# Designing a minibinder for a fungal PWI domain-containing protein

A phenylalanine is the only aromatic residue in the binding site on this target, a PWI domain-containing protein from leotiomyceta. Valines, leucines and acidic side chains make up much of the rest. The binder is an 83-residue miniprotein with three helices.

Target sequence: MAANVDAKLLKQTKFPPEFNTKVDMNKVNIEVMKKWIAGKISDILGNEDDVVIELCFNLLEGSRFPNIKHLQIQLTGFLDKDTPKFCKDLWSLCISAQSNPQGVPKELLEAKKLELMQEKVAIISAGLFEEYLY

Starting binder sequence: SSELSRLFDEVLDLFERLDRRGMFPSEELRRFFARWARRIRRMRRRLRRGLLDEEERRKVRRIAKRLKRFLERIERRVEEAEQ

This is the structural model for those sequences.
Amino acid sequence: MAANVDAKLLKQTKFPPEFNTKVDMNKVNIEVMKKWIAGKISDILGNEDDVVIELCFNLLEGSRFPNIKHLQIQLTGFLDKDTPKFCKDLWSLCISAQSNPQGVPKELLEAKKLELMQEKVAIISAGLFEEYLY
Amino acid sequence: SSELSRLFDEVLDLFERLDRRGMFPSEELRRFFARWARRIRRMRRRLRRGLLDEEERRKVRRIAKRLKRFLERIERRVEEAEQ
Repeated sequence: MAANVDAKLLKQTKFPPEFNTKVDMNKVNIEVMKKWIAGKISDILGNEDDVVIELCFNLLEGSRFPNIKHLQIQLTGFLDKDTPKFCKDLWSLCISAQSNPQGVPKELLEAKKLELMQEKVAIISAGLFEEYLY
Repeated sequence: SSELSRLFDEVLDLFERLDRRGMFPSEELRRFFARWARRIRRMRRRLRRGLLDEEERRKVRRIAKRLKRFLERIERRVEEAEQ
């Protein structure tokens, strides 16, 4: 019964061509992706919705090679009209991530570099202040 | 308090109905809602024992309402496909 519904929806849904690209989640920094997912779903829903966020984490982590088409179909009941764009953006980031040795999508890499630079500046500034304080 | 308890019961009844009828689109999704059903049973027990403060009651109410909406959408989607 439920399998027939998914098969019908898969046939009726037009997916972006990049959904045919395989992603190896072992090459993706999952913690970076989880942060992006939680932020994006919170933006879409207007609140931090633990249920939808956990659902997305489970669907993405449930396989080494996730099926993004099935993931989109399963999320549609929860993100409604925002689901196709969310899934397209998610998959594009995953594809980018697996091409990067760090597993971080290039689109998010500048934000990560800035975070690390700010951390280094704070440590250096604290050290300089201690040197001046006799 | 009795409204939140009834909401928990509604979520659990709906999950059990969908599970019995095999209406979940995948085993992964069924397991996801089964985990939440267990959490709801724990929240219901804590509510009955007076162990939830007002902030906790508000949080679990939002969770239960979201779960109910998701389970109802699954049921409607399957019923519409079957006509």

All structures and effects on binding here are computed predictions, with no laboratory measurement behind them. Mutations are always in the binder, and each design is built on and compared with the working design, meaning the best one so far.

## Helix 3 and the central hydrophobic patch

Design 1 makes R69K and I74Q, at helix 3 positions with no lasting contact with the target. Predicted binding is much stronger, and this becomes the working design. K69 only grazes target G77 and D80, and Q74 grazes target A2, but binder R66 now lies against target V52 and F78. The benefit may therefore be indirect, and it cannot be assigned to either mutation.

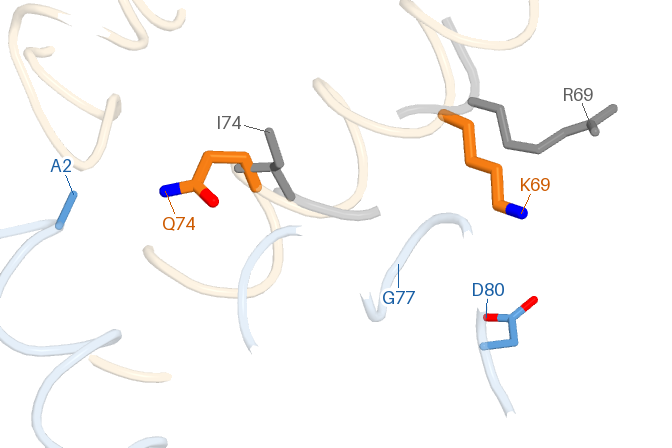
R69K and I74Q near target A2, G77 and D80, with old side chains in gray, new ones in orange and target residues in blue. The close-ups each come from a single predicted structure, whose polar contacts are dashed; the text counts only contacts that most of the models share.

Design 2 combines R66A, R73Q and V78Q. R66 lies across target D49, V51, V52 and F78 and forms a salt bridge with D49; R73 meets target G77 and D80, and V78 meets target A2. The predicted effect is strongly negative. A66 just reaches target D49, Q73 hydrogen-bonds to the target G77 backbone, and Q78 skims target A2. Losing R66 is a likely cause, since alanine replaces neither its long hydrocarbon stem nor its charged tip.

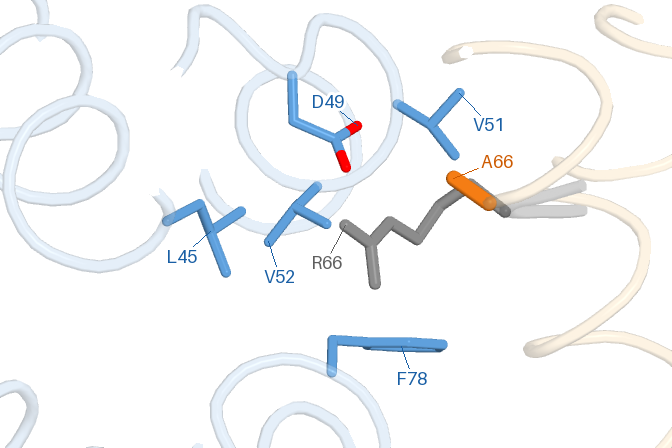
R66A beside target L45, D49, V51, V52 and F78.

In design 3, R39Y, F70L and R73Q replace a salt bridge partner of target E54, a ring against target F78, and the arginine at target G77 and D80. The set is predicted to be very harmful. L70 and Q73 still touch target F78 and G77 respectively, but both arginines' salt bridges are gone, as is that between binder K59 and target D50. Poorer overall charge pairing may be responsible.

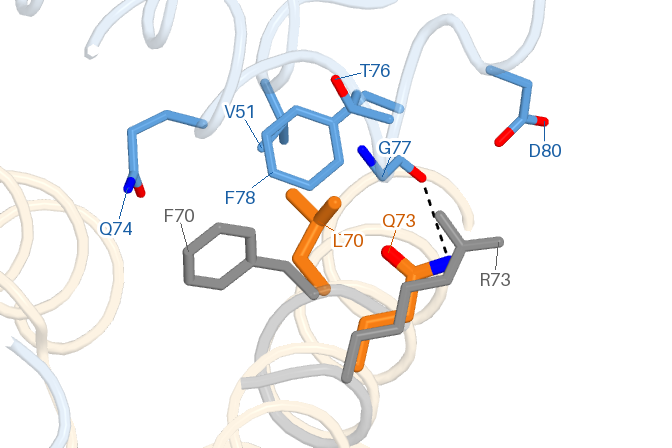
R73Q and F70L near target V51, G77, F78 and D80.

Design 4 carries F32K and E82Q. F32, on helix 2, rests on target V51, E54 and L55, while E82 touches target M1. Predicted binding is far weaker. The binder cannot be placed reliably, so there are no new contacts to interpret. Putting a charged lysine against valine and leucine is a plausible cause.

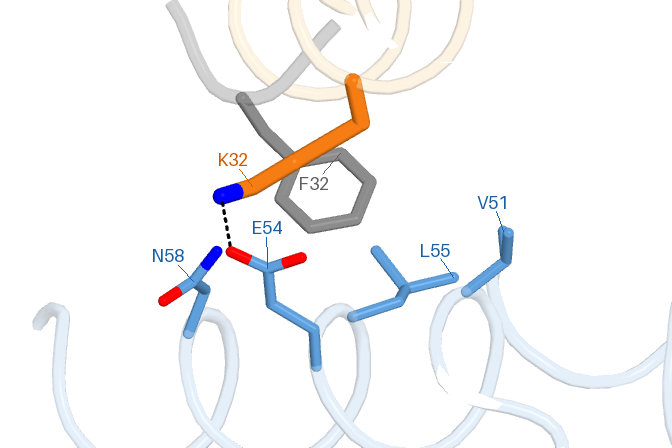
F32K with target V51, E54, L55 and N58.

Design 5 introduces F8L, L29M and F70Y. F8 does not engage the target, L29 brushes target L55, L59 and Q74, and F70 sits against target F78. The predicted effect is positive, and all three enter the working design. M29 settles onto target L55 and Q74, Y70 keeps the contact with target F78, and L8 stays out of the interface. Methionine's longer reach may help, though it is not tested alone.

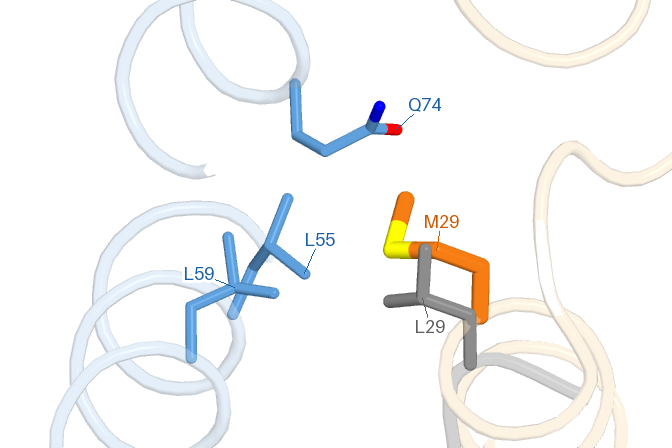
L29M beside target L55, L59 and Q74.

## Around target E54 and D80

Design 6 makes F24Y, R35Y and K69L. In the working design, F24 lightly touches target A2, while R35 and K69 form salt bridges with target E54 and D80 respectively. Binding is predicted to be much weaker. None of the new residues holds a contact, and binder R39 also loses its bridge to target E54. Neutral side chains probably serve these acidic spots poorly.

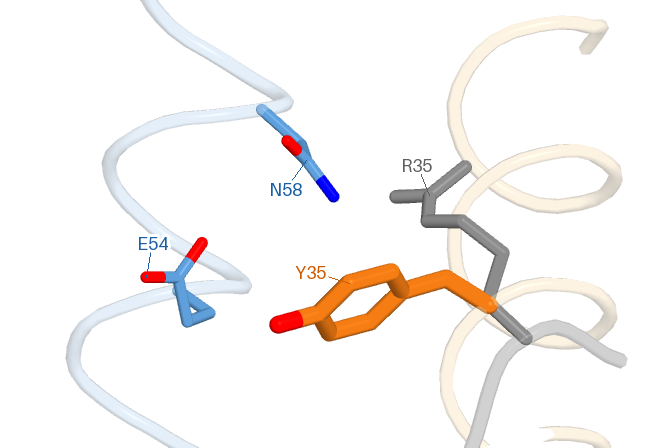
R35Y near target E54 and N58.

Design 7 brings S5D, R73Y and A81D. S5 is outside the interface, R73 bonds to the target G77 backbone and pairs with target D80, and A81 grazes target V5. The combination is predicted to be helpful and becomes the working design. Y73 lies on target G77, while D81 touches target V5, hydrogen-bonds to target N4 and forms a salt bridge with target K8. Binder D5 makes no contact. The new charge pair may drive the gain, and a salt bridge from position 73 appears dispensable.

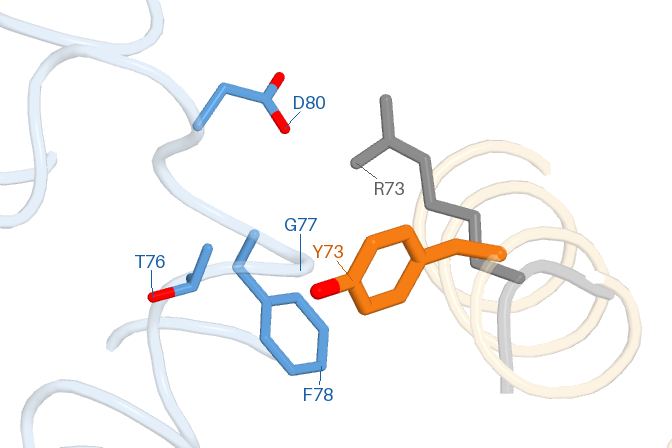
R73Y with target T76, G77, F78 and D80.

E28K, F32Y and R39F make up design 8. E28 has no regular partner, F32 covers target V51, E54 and L55, and R39 pairs with target E54. Predicted binding is weaker. K28 skims target G62, and Y32 hydrogen-bonds to the backbone of target V51 and L55. However, F39 finds no partner, and target E54 also loses binder R35 and W36, which probably outweighs the new bonds.

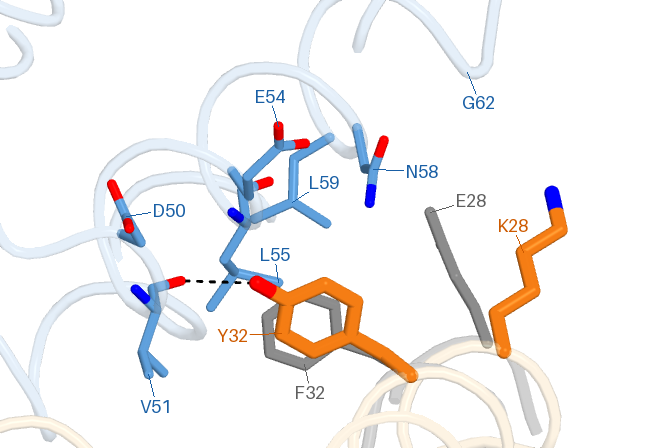
F32Y and E28K near target V51, E54, L55 and G62.

## The binder loop, helix 2 and the target's N-terminus

Design 9 changes the loop with G22F, M23V and F24M. G22 makes backbone-to-backbone hydrogen bonds with target M1 and A2, F24 does so with A2, and M23 brushes that same alanine. The mutations are predicted to be very harmful. The bonds disappear, leaving only glancing contact with target A2. Glycine may allow a loop shape that bulkier residues disfavor.

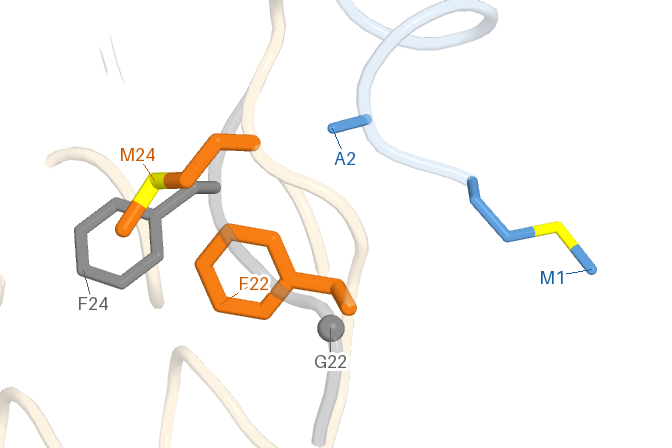
G22F and F24M beside target M1 and A2.

Design 10 contains F32I, I63M and Q74R. F32 sits on target V51, E54 and L55, I63 touches target V51, and binder Q74 grazes target A2. There is a large negative effect on predicted binding. M63 keeps its contact, and R74 bonds to target D6 and the A2 backbone, but I32 shifts to target L55 and N58, and the loop's backbone bonds vanish. Branched isoleucine may fit poorly where a flat ring lay, and R74 may displace the loop.

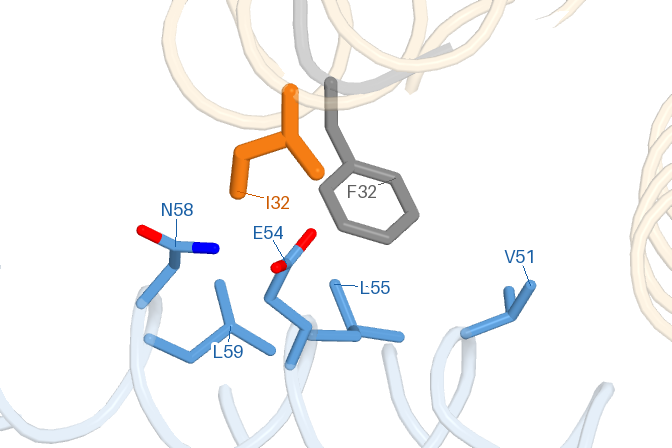
F32I with target V51, E54, L55, N58 and L59.

In design 11, P25L, F32M and L67A alter the proline against target D6, the ring on target V51, E54 and L55, and a leucine on target V51. Predicted binding is far weaker, and no dependable arrangement of the complex emerges. Thinner cover around target V51 is one possible reason, and a changed loop shape is another.

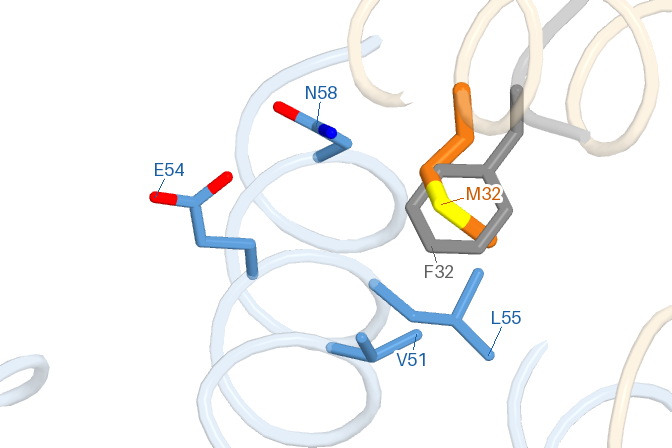
F32M near target V51, E54, L55 and N58.

Design 12 pairs K69L with R77Q. K69 forms a salt bridge with target D80, and R77 forms one with target D6 while leaning on target V5. The pair is predicted to be harmful. L69 is disengaged, Q77 only skims target V5, and the loop's backbone bonds are lost. Removing positive charge opposite these aspartates is a likely cost.

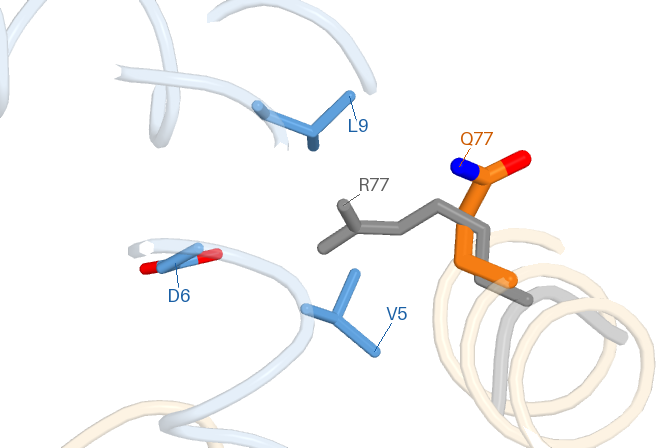
R77Q beside target V5, D6 and L9.

## Aromatic residues along helices 2 and 3

Design 13 makes F15Y, E28F and F33L. Neither F15 nor E28 holds a target contact, while F33 touches target F78. Predicted binding is stronger, so all three join the working design. F28 spreads over target L55, N58 and L59. Y15 and L33 make no lasting contact, and binder M29 moves from target L55 and Q74 to F78. The likeliest benefit is wider hydrophobic coverage, with methionine filling in for the lost ring.

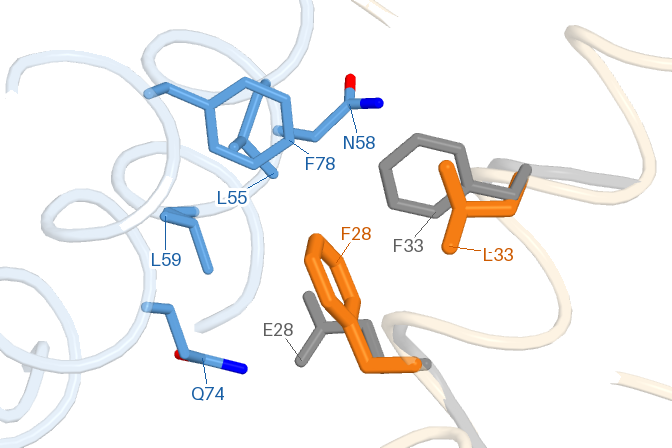
E28F and F33L with target L55, N58, L59, Q74 and F78.

Design 14 combines F24Y, Y70F and D81T. F24 brushes target A2, Y70 rests on target G77 and F78, and D81 touches target V5 and pairs with target K8. The predicted effect is strongly negative. Y24 gains a backbone hydrogen bond with target A3, but F70 keeps only target F78, and T81 hardly reaches target V5. The missing salt bridge and reduced cover of target G77 may both contribute.

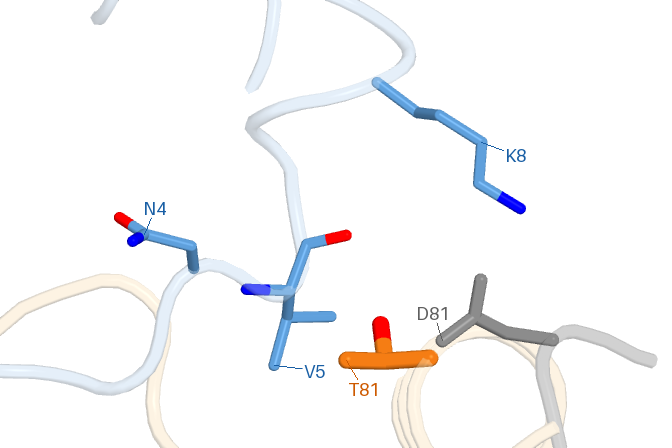
D81T near target N4, V5 and K8.

Design 15 carries P25F, F32K and R77F. P25 touches target D6, F32 covers target V51, E54 and L55, and R77 bonds to target D6 and the V5 backbone. Together they are predicted to be very harmful, and the binder's position becomes uncertain. Design 4 shares both F32K and this behavior, which casts suspicion on the lysine without isolating it.

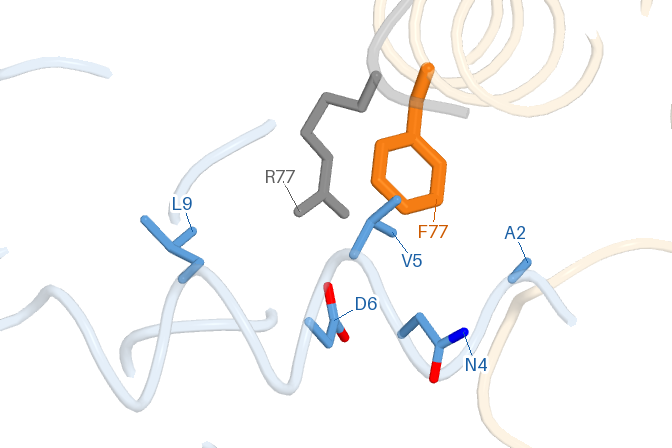
R77F, with the variant laid onto the earlier design's pose, near target A2, N4, V5, D6 and L9.

In design 16, Y73K and R77Y replace the ring on target G77 and the arginine at target V5 and D6. Predicted binding is much weaker. K73 bonds to the target G77 backbone and pairs with target D80. Y77 still touches target V5 but loses the backbone bond and the salt bridge to target D6. This suggests that positive charge is worth more at position 77 than at 73.

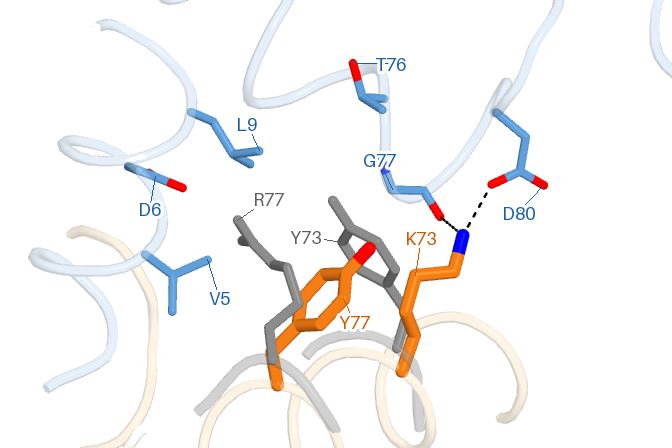
Y73K and R77Y beside target V5, D6, G77 and D80.

Design 17 introduces M23F, F28M and F32Q. M23 grazes target A2, F28 lies on target L55, N58 and L59, and F32 lies on target V51, E54 and L55. The effect on predicted binding is large and negative. F23 has no partner, M28 slides to target L59 and G62, and Q32 touches target L55 and hydrogen-bonds to target N58. Binder R35 loses its bridge to target E54. Flexible side chains probably cover this surface less well than the rings do.

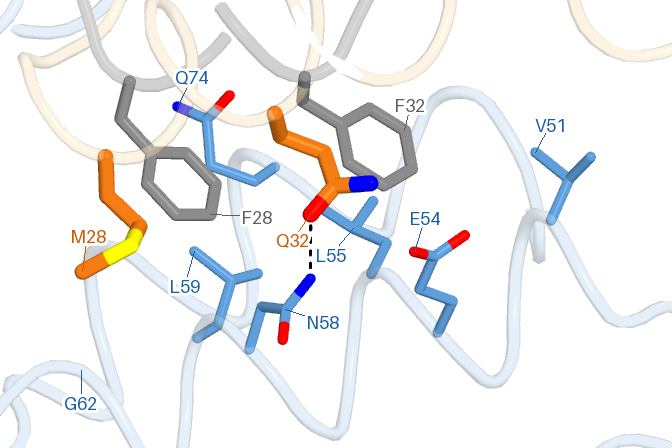
F28M and F32Q with target V51, E54, L55, N58, L59 and G62.

## The whole interface

Design 13 is the best overall, with a confidently modelled interface and much stronger predicted binding than the start. It carries S5D, F8L, F15Y, E28F, L29M, F33L, R69K, F70Y, R73Y, I74Q and A81D.

Final binder sequence: SSELDRLLDEVLDLYERLDRRGMFPSEFMRRFLARWARRIRRMRRRLRRGLLDEEERRKVRRIAKRLKKYLEYQERRVEEDEQ

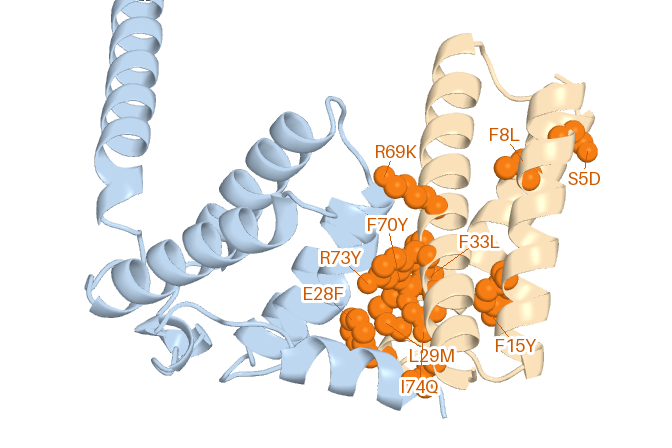
The final complex, with the target in pale blue, the binder in pale orange and side chains that differ from the start as orange spheres.

Because mutations always come in groups, preferences at single positions are inferences. The predictions favor a hydrophobic center: phenylalanines at binder positions 28 and 32 over target V51, L55 and L59, with W36, I63 and L67 also around target V51. They favor methionine at 29 and tyrosines at 70 and 73 to cover target G77 and F78.

Around that center, they favor matched charges. Binder R35 and R39 face target E54, K59 faces target D50, K69 faces target D80, R77 faces target D6, and D81 faces target K8. Binder R66 serves both purposes, pairing with target D49 while lying across the hydrophobic patch.

The changes to avoid, by these predictions, are replacing F32 (especially with lysine), shortening R66, neutralizing positions 35, 39, 69, 77 or 81, and rebuilding the loop at 22 to 25. Designs that gain a hydrogen bond or salt bridge while giving up these features are still predicted to bind more weakly.